# Nanobody substitutions against an archaeal DUF3303 domain-containing protein

The target is a DUF3303 domain-containing protein from Archaea; the sequence shown may be one domain of it. The binder is a nanobody. Structures and binding effects described here all come from computation; none was measured in a laboratory. Residues are numbered sequentially along each chain.

Target sequence: MLVMQAVKHPADLCPAYNEKYRAMTVEWYEKIEQLASKHGVKFLGSYSDHMAHIVFALYDTPSMDSLLKMFAEPEMSAPLAFCKGRVFPVYDHKTTLSMIKK

Starting nanobody: EVQLVESGGGLVQPGGSLRLSCTASGMGPGDYVMGWYRQAPGNQRELAATISSSDTTYYADSVKGRFTISRDKNTVYLQMNSLKPEDTAVYYCHLLLLDLGGDLRQYWGQGTQVTVSS

Predicted starting complex, target first:
Amino acid sequence: MLVMQAVKHPADLCPAYNEKYRAMTVEWYEKIEQLASKHGVKFLGSYSDHMAHIVFALYDTPSMDSLLKMFAEPEMSAPLAFCKGRVFPVYDHKTTLSMIKK
Amino acid sequence: EVQLVESGGGLVQPGGSLRLSCTASGMGPGDYVMGWYRQAPGNQRELAATISSSDTTYYADSVKGRFTISRDKNTVYLQMNSLKPEDTAVYYCHLLLLDLGGDLRQYWGQGTQVTVSS
């Protein structure tokens, strides 16, 4: 199942200006593929909106349970010290088109 | 407001056992992973064991076969058997909660000391 994670940080806590939060962010990017694979989750990509201070990450996971266990790894949960996260299912455009045409 | 209260640490001889508990209060409905992390002096905090709201468990390789995680309602237990000096650490309860609105939040306990020494 496809799941989107959106994480937003306040502009005054941006990793560009805070070495501690930058280090957490770097480790998250460096470890995400390995830790996702460890839990049977496929990391499909991450996309940043630098203007809004939001990072989007897309996963293909066998279950929400597997995804949450991957998020519970220290390197994956550490950015929640300064970010707010939302997690929600998403559909590719082909699936959405098929649902609408019915 | 969610609060995590840990207990059950202490001093034990090698080969001994301890049981940690962590109670979550103020937790609303949602999917979650709850577990135990540990931090020895001079080391980074590491995952020891987790249990999900669907009772799926996960163990670090260093504790497999010796530690057992379980839950009863909002309380999670870590049974630690065959303890070794390298298990000496502060053990932190951790909750990762996904609420029904899709908000992902984490919470930490205060930590409880486990010391394995002759």

## The site

The nanobody faced a helical surface of the target (M64, D65, L68, K69, F71, A72) and the neighboring strand K84–V87, with S77 and L80 close by. Nonpolar side chains formed much of this surface, while D65, K69 and R86 added charge. In the starting design, CDR1 and CDR2 lay over the D65–A72 helix, and CDR3 ran along the strand.

Each trial below was compared with the incumbent, the best design up to that point.

## 1. G101→L, G102→L, L104→I

All three positions are in CDR3. G101 made a backbone H-bond to target R86, and G102 paired backbone to backbone with V87. L104 sat against F71, L80, G85 and V87, and its backbone paired with G85.

Together, the substitutions were predicted to destabilize the complex strongly, and the incumbent stayed. The new side chains could not be placed reliably, so their contacts are unknown. Bulk at the glycines may have disturbed the strand pairing, but the three effects were not separated.

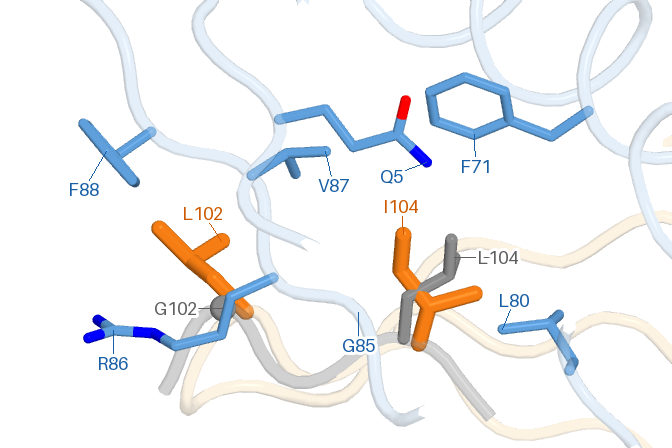
Close-up of L104→I and G102→L, with the old side chains gray, the new ones orange and target residues including F71, L80, G85 and V87 blue. Dashes in these pictures mark polar contacts in a single prediction; the text follows the consensus of the predictions, so the two can differ.

## 2. V33→I, T56→S

V33, in CDR1, touched target L68, K69 and A72. T56, in CDR2, H-bonded to D65 and rested against K69.

This pair was predicted to leave stability about the same, so neither change was carried forward. I33 kept L68 and K69 but lost A72, while S56 exchanged the D65 H-bond for one to K69. Both substitutions preserve side-chain character, which may be why so little changed.

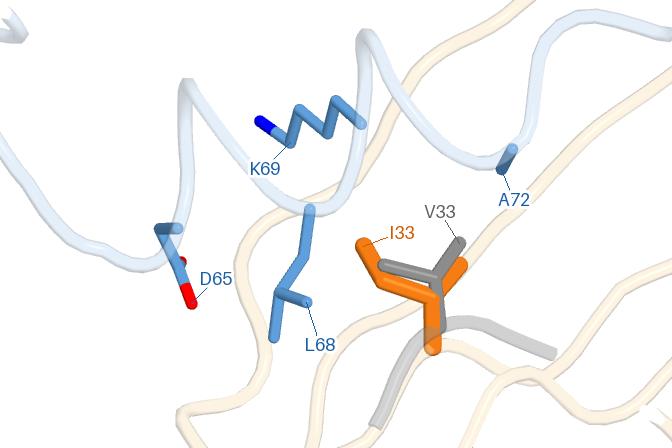
Close-up of V33→I beside target residues D65, L68, K69 and A72.

## 3. S52→R, T56→Q, G102→D

S52 and T56, both in CDR2, each H-bonded to target D65, and T56 also lay on K69. G102 in CDR3 held its backbone pairing with V87.

A strong destabilization of the complex was predicted, and the incumbent stayed. No trustworthy placement emerged for the new side chains, so the contacts do not explain the loss or show which substitution mattered most.

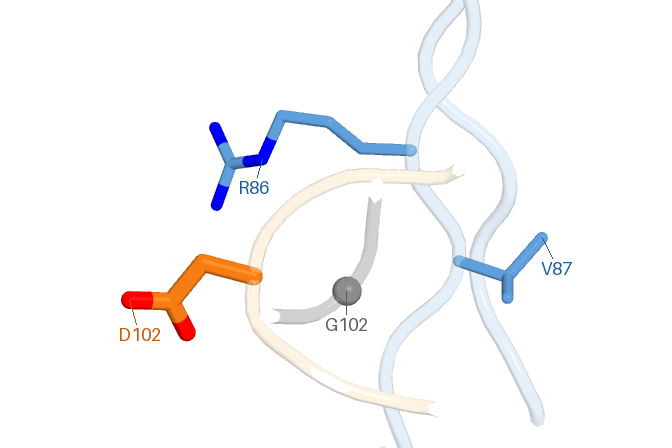
Close-up of G102→D beside target residues R86 and V87.

## 4. T56→S, T57→P

T56 again began with its H-bond to target D65 and its contact with K69. Its CDR2 neighbor T57 had no steady contact with the target.

The pair was predicted to stabilize the complex, and S56 and P57 passed into the new incumbent. S56 H-bonded to K69 instead of D65, and P57 only grazed K69. These modest contacts do not account for the gain, and the two contributions were not separated.

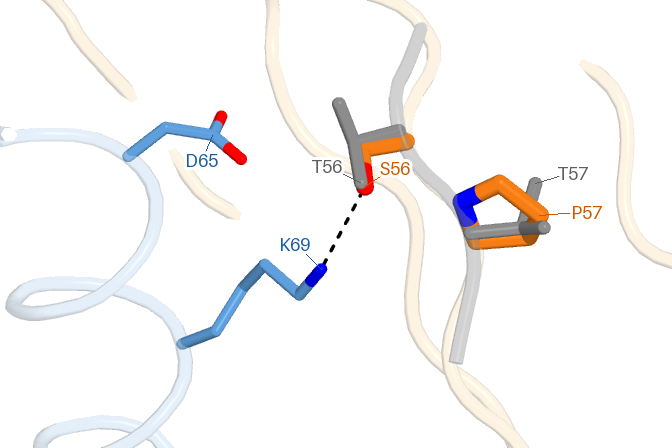
Close-up of T56→S and T57→P beside target residues D65 and K69.

## 5. S52→T

S52 H-bonded to target D65 from CDR2.

Replacing it with threonine was predicted to stabilize the complex, so T52 joined the incumbent. T52 kept the H-bond and added contact with D65 and K69. Nearby, the backbone of P57 gained an H-bond to K69. The likely reason is threonine's extra methyl group, which adds nonpolar surface without giving up the hydroxyl.

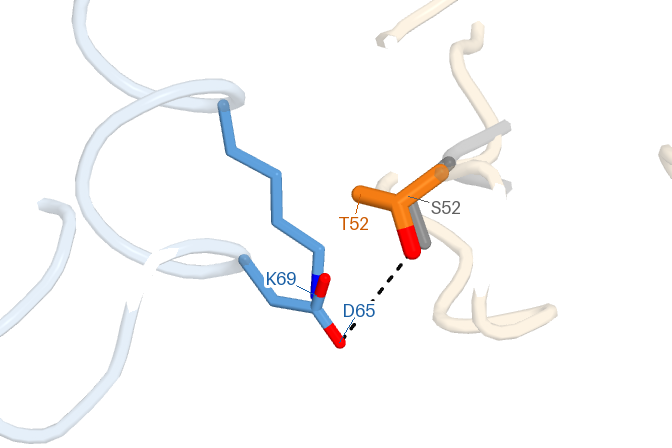
Close-up of S52→T beside target residues D65 and K69.

## 6. D31→Y, T52→P

D31, in CDR1, touched target M64. T52 held its H-bond to D65 and lay against D65 and K69.

The complex was predicted to be destabilized by this pair, which was not kept. Y31 reached both M64 and L68, and P52 still touched D65 and K69, but the H-bond from position 52 was gone. Proline's side chain has no polar group to replace it, a plausible cost even though S53 and S54 now H-bonded to D65.

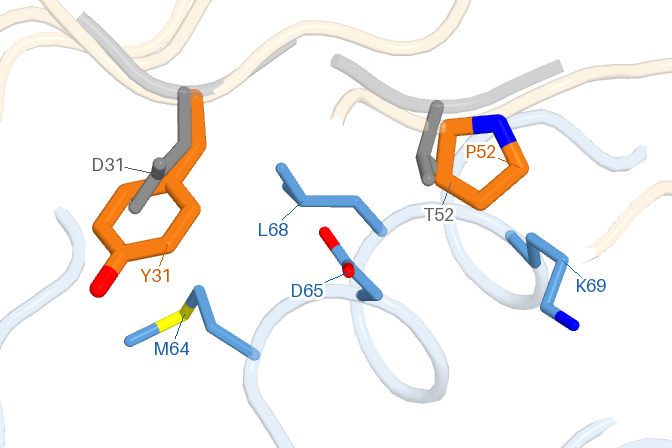
Close-up of T52→P and D31→Y beside target residues M64, D65, L68 and K69.

## 7. S56→Y, G102→Q, L104→Q

S56 H-bonded to target K69 and touched D65. G102 paired with V87 through its backbone. L104 covered F71, L80 and V87 while pairing with the backbone of G85.

Strong destabilization was predicted, and the incumbent stayed. The nanobody shifted on the target, and both CDR3 backbone pairings disappeared. Q104 now lay against R86 and V87, away from F71 and L80. A polar side chain suits that nonpolar area poorly, which may have contributed, but the shift prevents assigning the loss to one substitution.

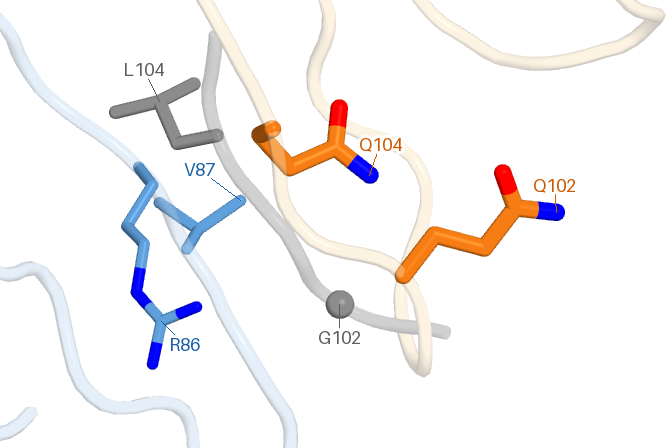
Close-up of L104→Q and G102→Q beside target residues R86 and V87, with the old binder laid onto the new pose.

## 8. D31→E, P57→A

D31 rested on target M64, and the backbone of P57 H-bonded to K69.

Predicted stability was about the same, and the incumbent stayed. E31 still touched M64, with its negative charge close to that of D65. A57 lost the backbone H-bond and made only slight contact with K69. That H-bond may therefore contribute little, although a small cost could be hidden by the other change.

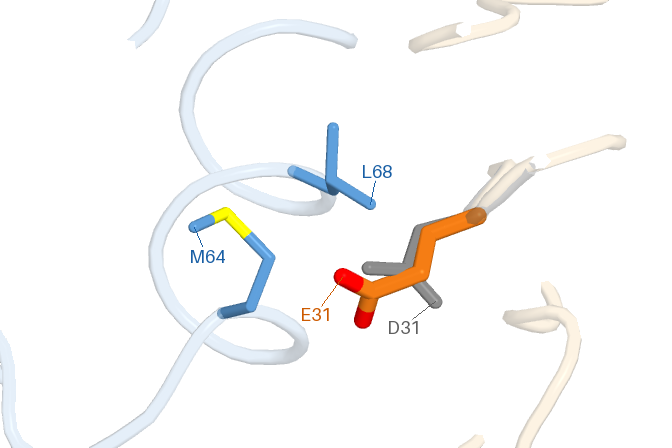
Close-up of D31→E beside target residues M64 and L68.

## 9. S56→K, L96→I, L104→V

S56 H-bonded to target K69 and touched D65. In CDR3, L96 lay on F71 and A72, while L104 covered F71, L80 and V87 and paired with G85.

This combination was predicted to destabilize the complex, so none of it was carried forward. K56 kept D65 but lost the H-bond to K69, perhaps because the two positive charges repel. I96 preserved its contacts. V104 kept the backbone pairing but no longer reached F71. The share of each substitution is unknown.

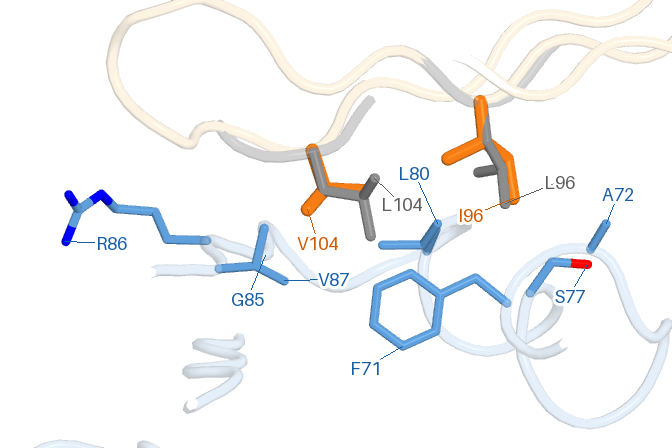
Close-up of L104→V and L96→I beside target residues including F71, A72, L80 and V87.

## 10. L98→D

L98, in CDR3, sat against target M64 and V87.

This single substitution was predicted to destabilize the complex strongly, and L98 was retained. D98 made only faint contact with M64, L68 and V87. The likely reason is that a charged side chain is poorly suited to a nonpolar patch.

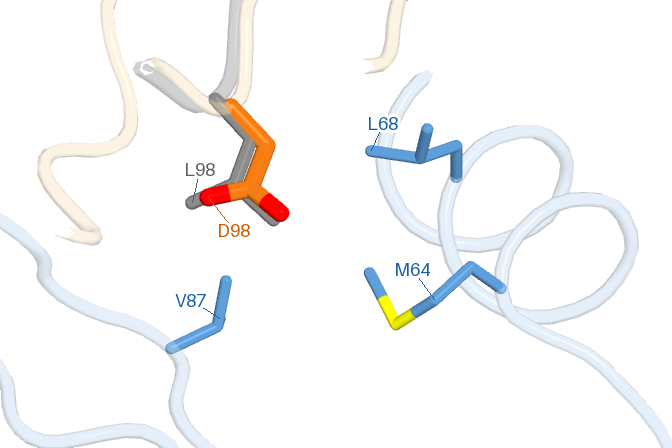
Close-up of L98→D beside target residues M64, L68 and V87.

## 11. Y32→G, D103→Y

Y32, in CDR1, made slight contact with target L68. D103, in CDR3, formed a salt bridge with R86.

The pair was predicted to destabilize the complex strongly, leaving the incumbent in place. G32 had no steady contact, and Y103 lay against R86 without the charge pairing. The bulk of tyrosine at 103 is one possible cause, but the loss of Y32 was not tested separately.

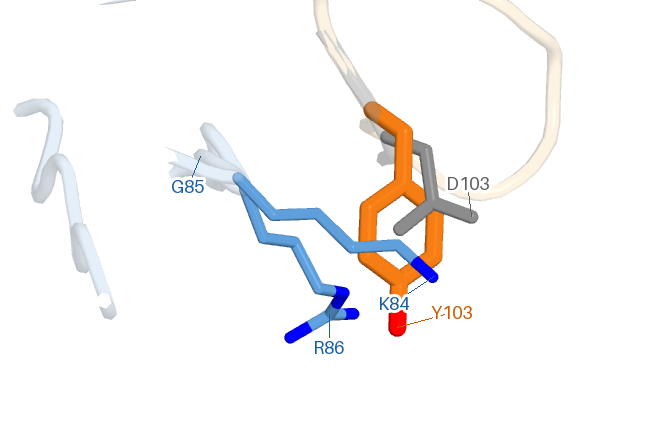
Close-up of D103→Y beside target residues K84, G85 and R86.

## 12. D103→E

D103 again started from its salt bridge with target R86.

Glutamate was predicted to leave stability about the same, and D103 stayed. E103 touched G85 and R86 only lightly, without the salt bridge. That charge pair may have added little overall, since losing it brought no clear penalty.

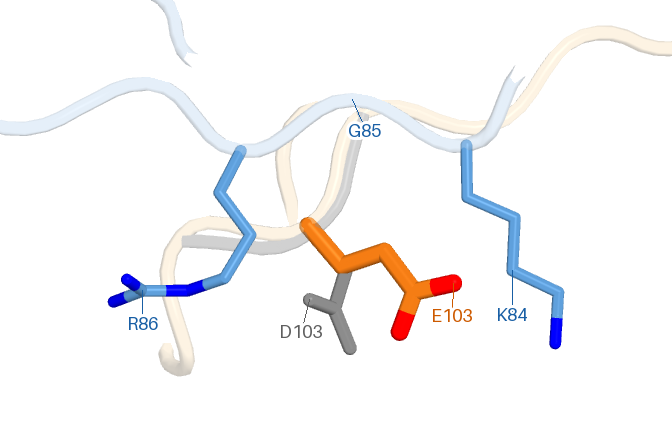
Close-up of D103→E beside target residues K84, G85 and R86.

## 13. S54→R

S54, in CDR2, was only marginally in contact with target D65.

No clear change in stability was predicted, and the incumbent stayed. R54 nevertheless lay against D65 and formed a salt bridge with it. Charged groups give up some contact with water when they pair, which may have offset the benefit.

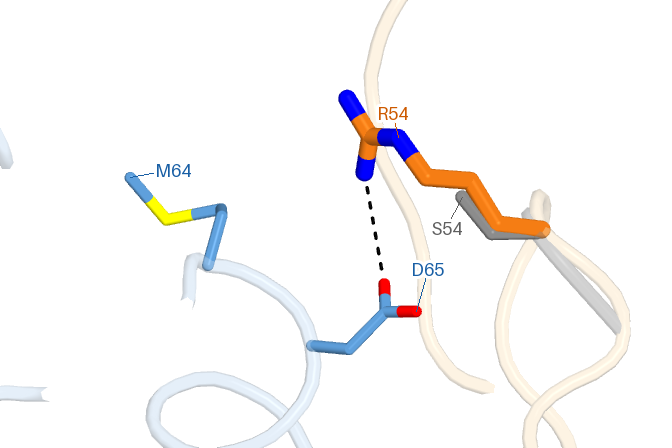
Close-up of S54→R beside target residues M64 and D65.

## 14. P57→V, D103→N

The backbone of P57 H-bonded to target K69, and D103 formed its salt bridge with R86.

The complex was predicted to be about as stable as before, so neither substitution was adopted. V57 lost the backbone H-bond, and N103, which carries no charge, touched G85 and R86 weakly. Neither lost interaction appears essential, though offsetting effects cannot be excluded.

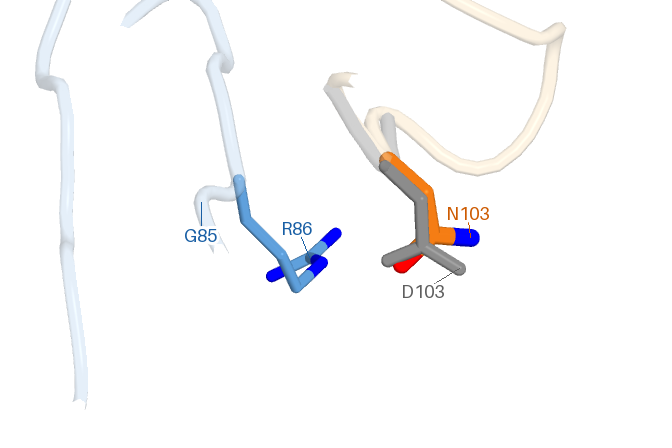
Close-up of D103→N beside target residues G85 and R86.

## 15. G101→R

G101 contributed a backbone H-bond to target R86.

Arginine was predicted to make little difference to stability, and G101 stayed. R101 kept the same backbone H-bond and gained no side-chain contact, which probably explains the neutral result.

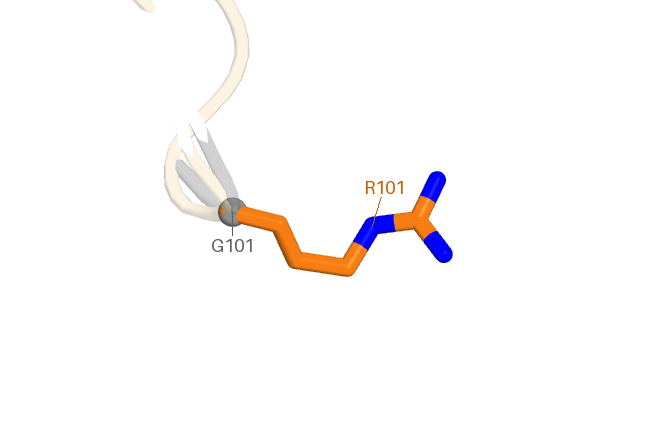
Close-up of G101→R, with no target residue close enough to be drawn.

## 16. D31→I, V33→I, D103→E

D31 touched target M64, V33 lay on L68 and A72, and D103 held its salt bridge with R86.

The three substitutions were predicted to stabilize the complex, and all entered the incumbent. I31 touched M64 and L68, while I33 covered L68, K69 and A72. E103 lost the salt bridge. Larger nonpolar side chains in CDR1 suit this surface and probably helped, but the gain cannot be divided among the substitutions.

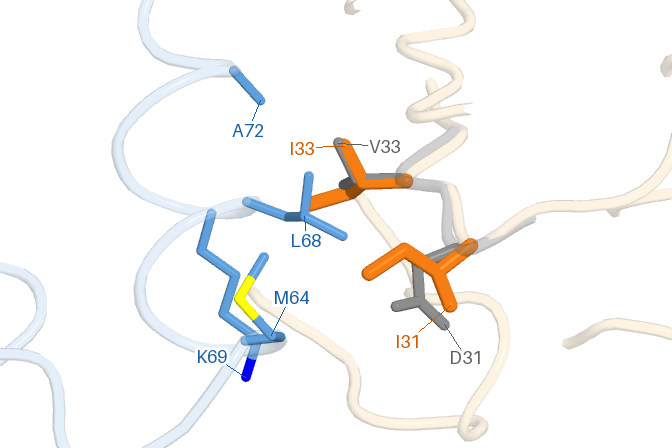
Close-up of V33→I and D31→I beside target residues M64, L68, K69 and A72.

## Final design

The last incumbent was the best design overall. It combined D31→I, V33→I, S52→T, T56→S, T57→P and D103→E, and was predicted to be far more stable in complex with the target than the starting design.

Final nanobody: EVQLVESGGGLVQPGGSLRLSCTASGMGPGIYIMGWYRQAPGNQRELAATITSSDSPYYADSVKGRFTISRDKNTVYLQMNSLKPEDTAVYYCHLLLLDLGGELRQYWGQGTQVTVSS

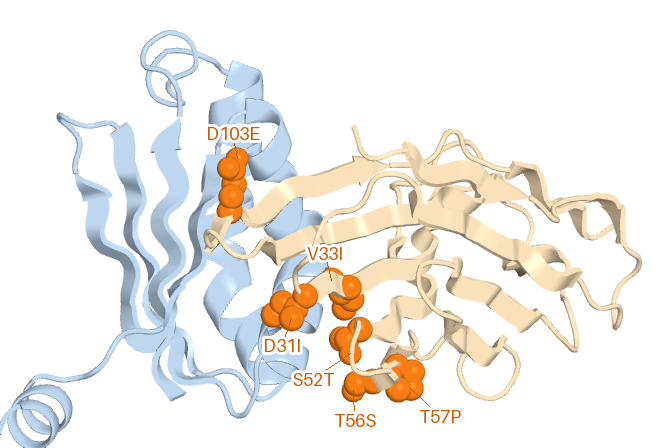
The whole final complex, with the target pale blue, the binder pale orange and the side chains that differ from the start shown as orange spheres.

## What this target wants from a binder

The predictions favored nonpolar side chains over the surface formed by M64, L68, F71, A72, L80 and V87. The clearest evidence was at 98, where aspartate alone was strongly unfavorable. Leucine also remained the best choice seen at 104, although isoleucine, glutamine and valine were tested there only in combinations. Isoleucines at 31 and 33 came with a gain, but their separate values are unknown.

Near D65 and K69, threonine at 52 was the best-supported choice, combining an H-bond with nonpolar contact. Serine at 56 was part of an improved pair, whereas glutamine, tyrosine and lysine there appeared only in losing combinations. Proline at 57 arrived with that same improvement, but alanine and valine later fared about as well in pairs.

Along the strand, the predictions favored keeping glycine at 102, where every larger residue belonged to a strongly unfavorable combination. Position 101 tolerated arginine. At 103, the salt bridge with R86 seemed dispensable, while tyrosine appeared only in a poor pair.

The main things to avoid are charge against the nonpolar patch, disruption of CDR3's backbone pairing, and the assumption that every added salt bridge strengthens predicted binding.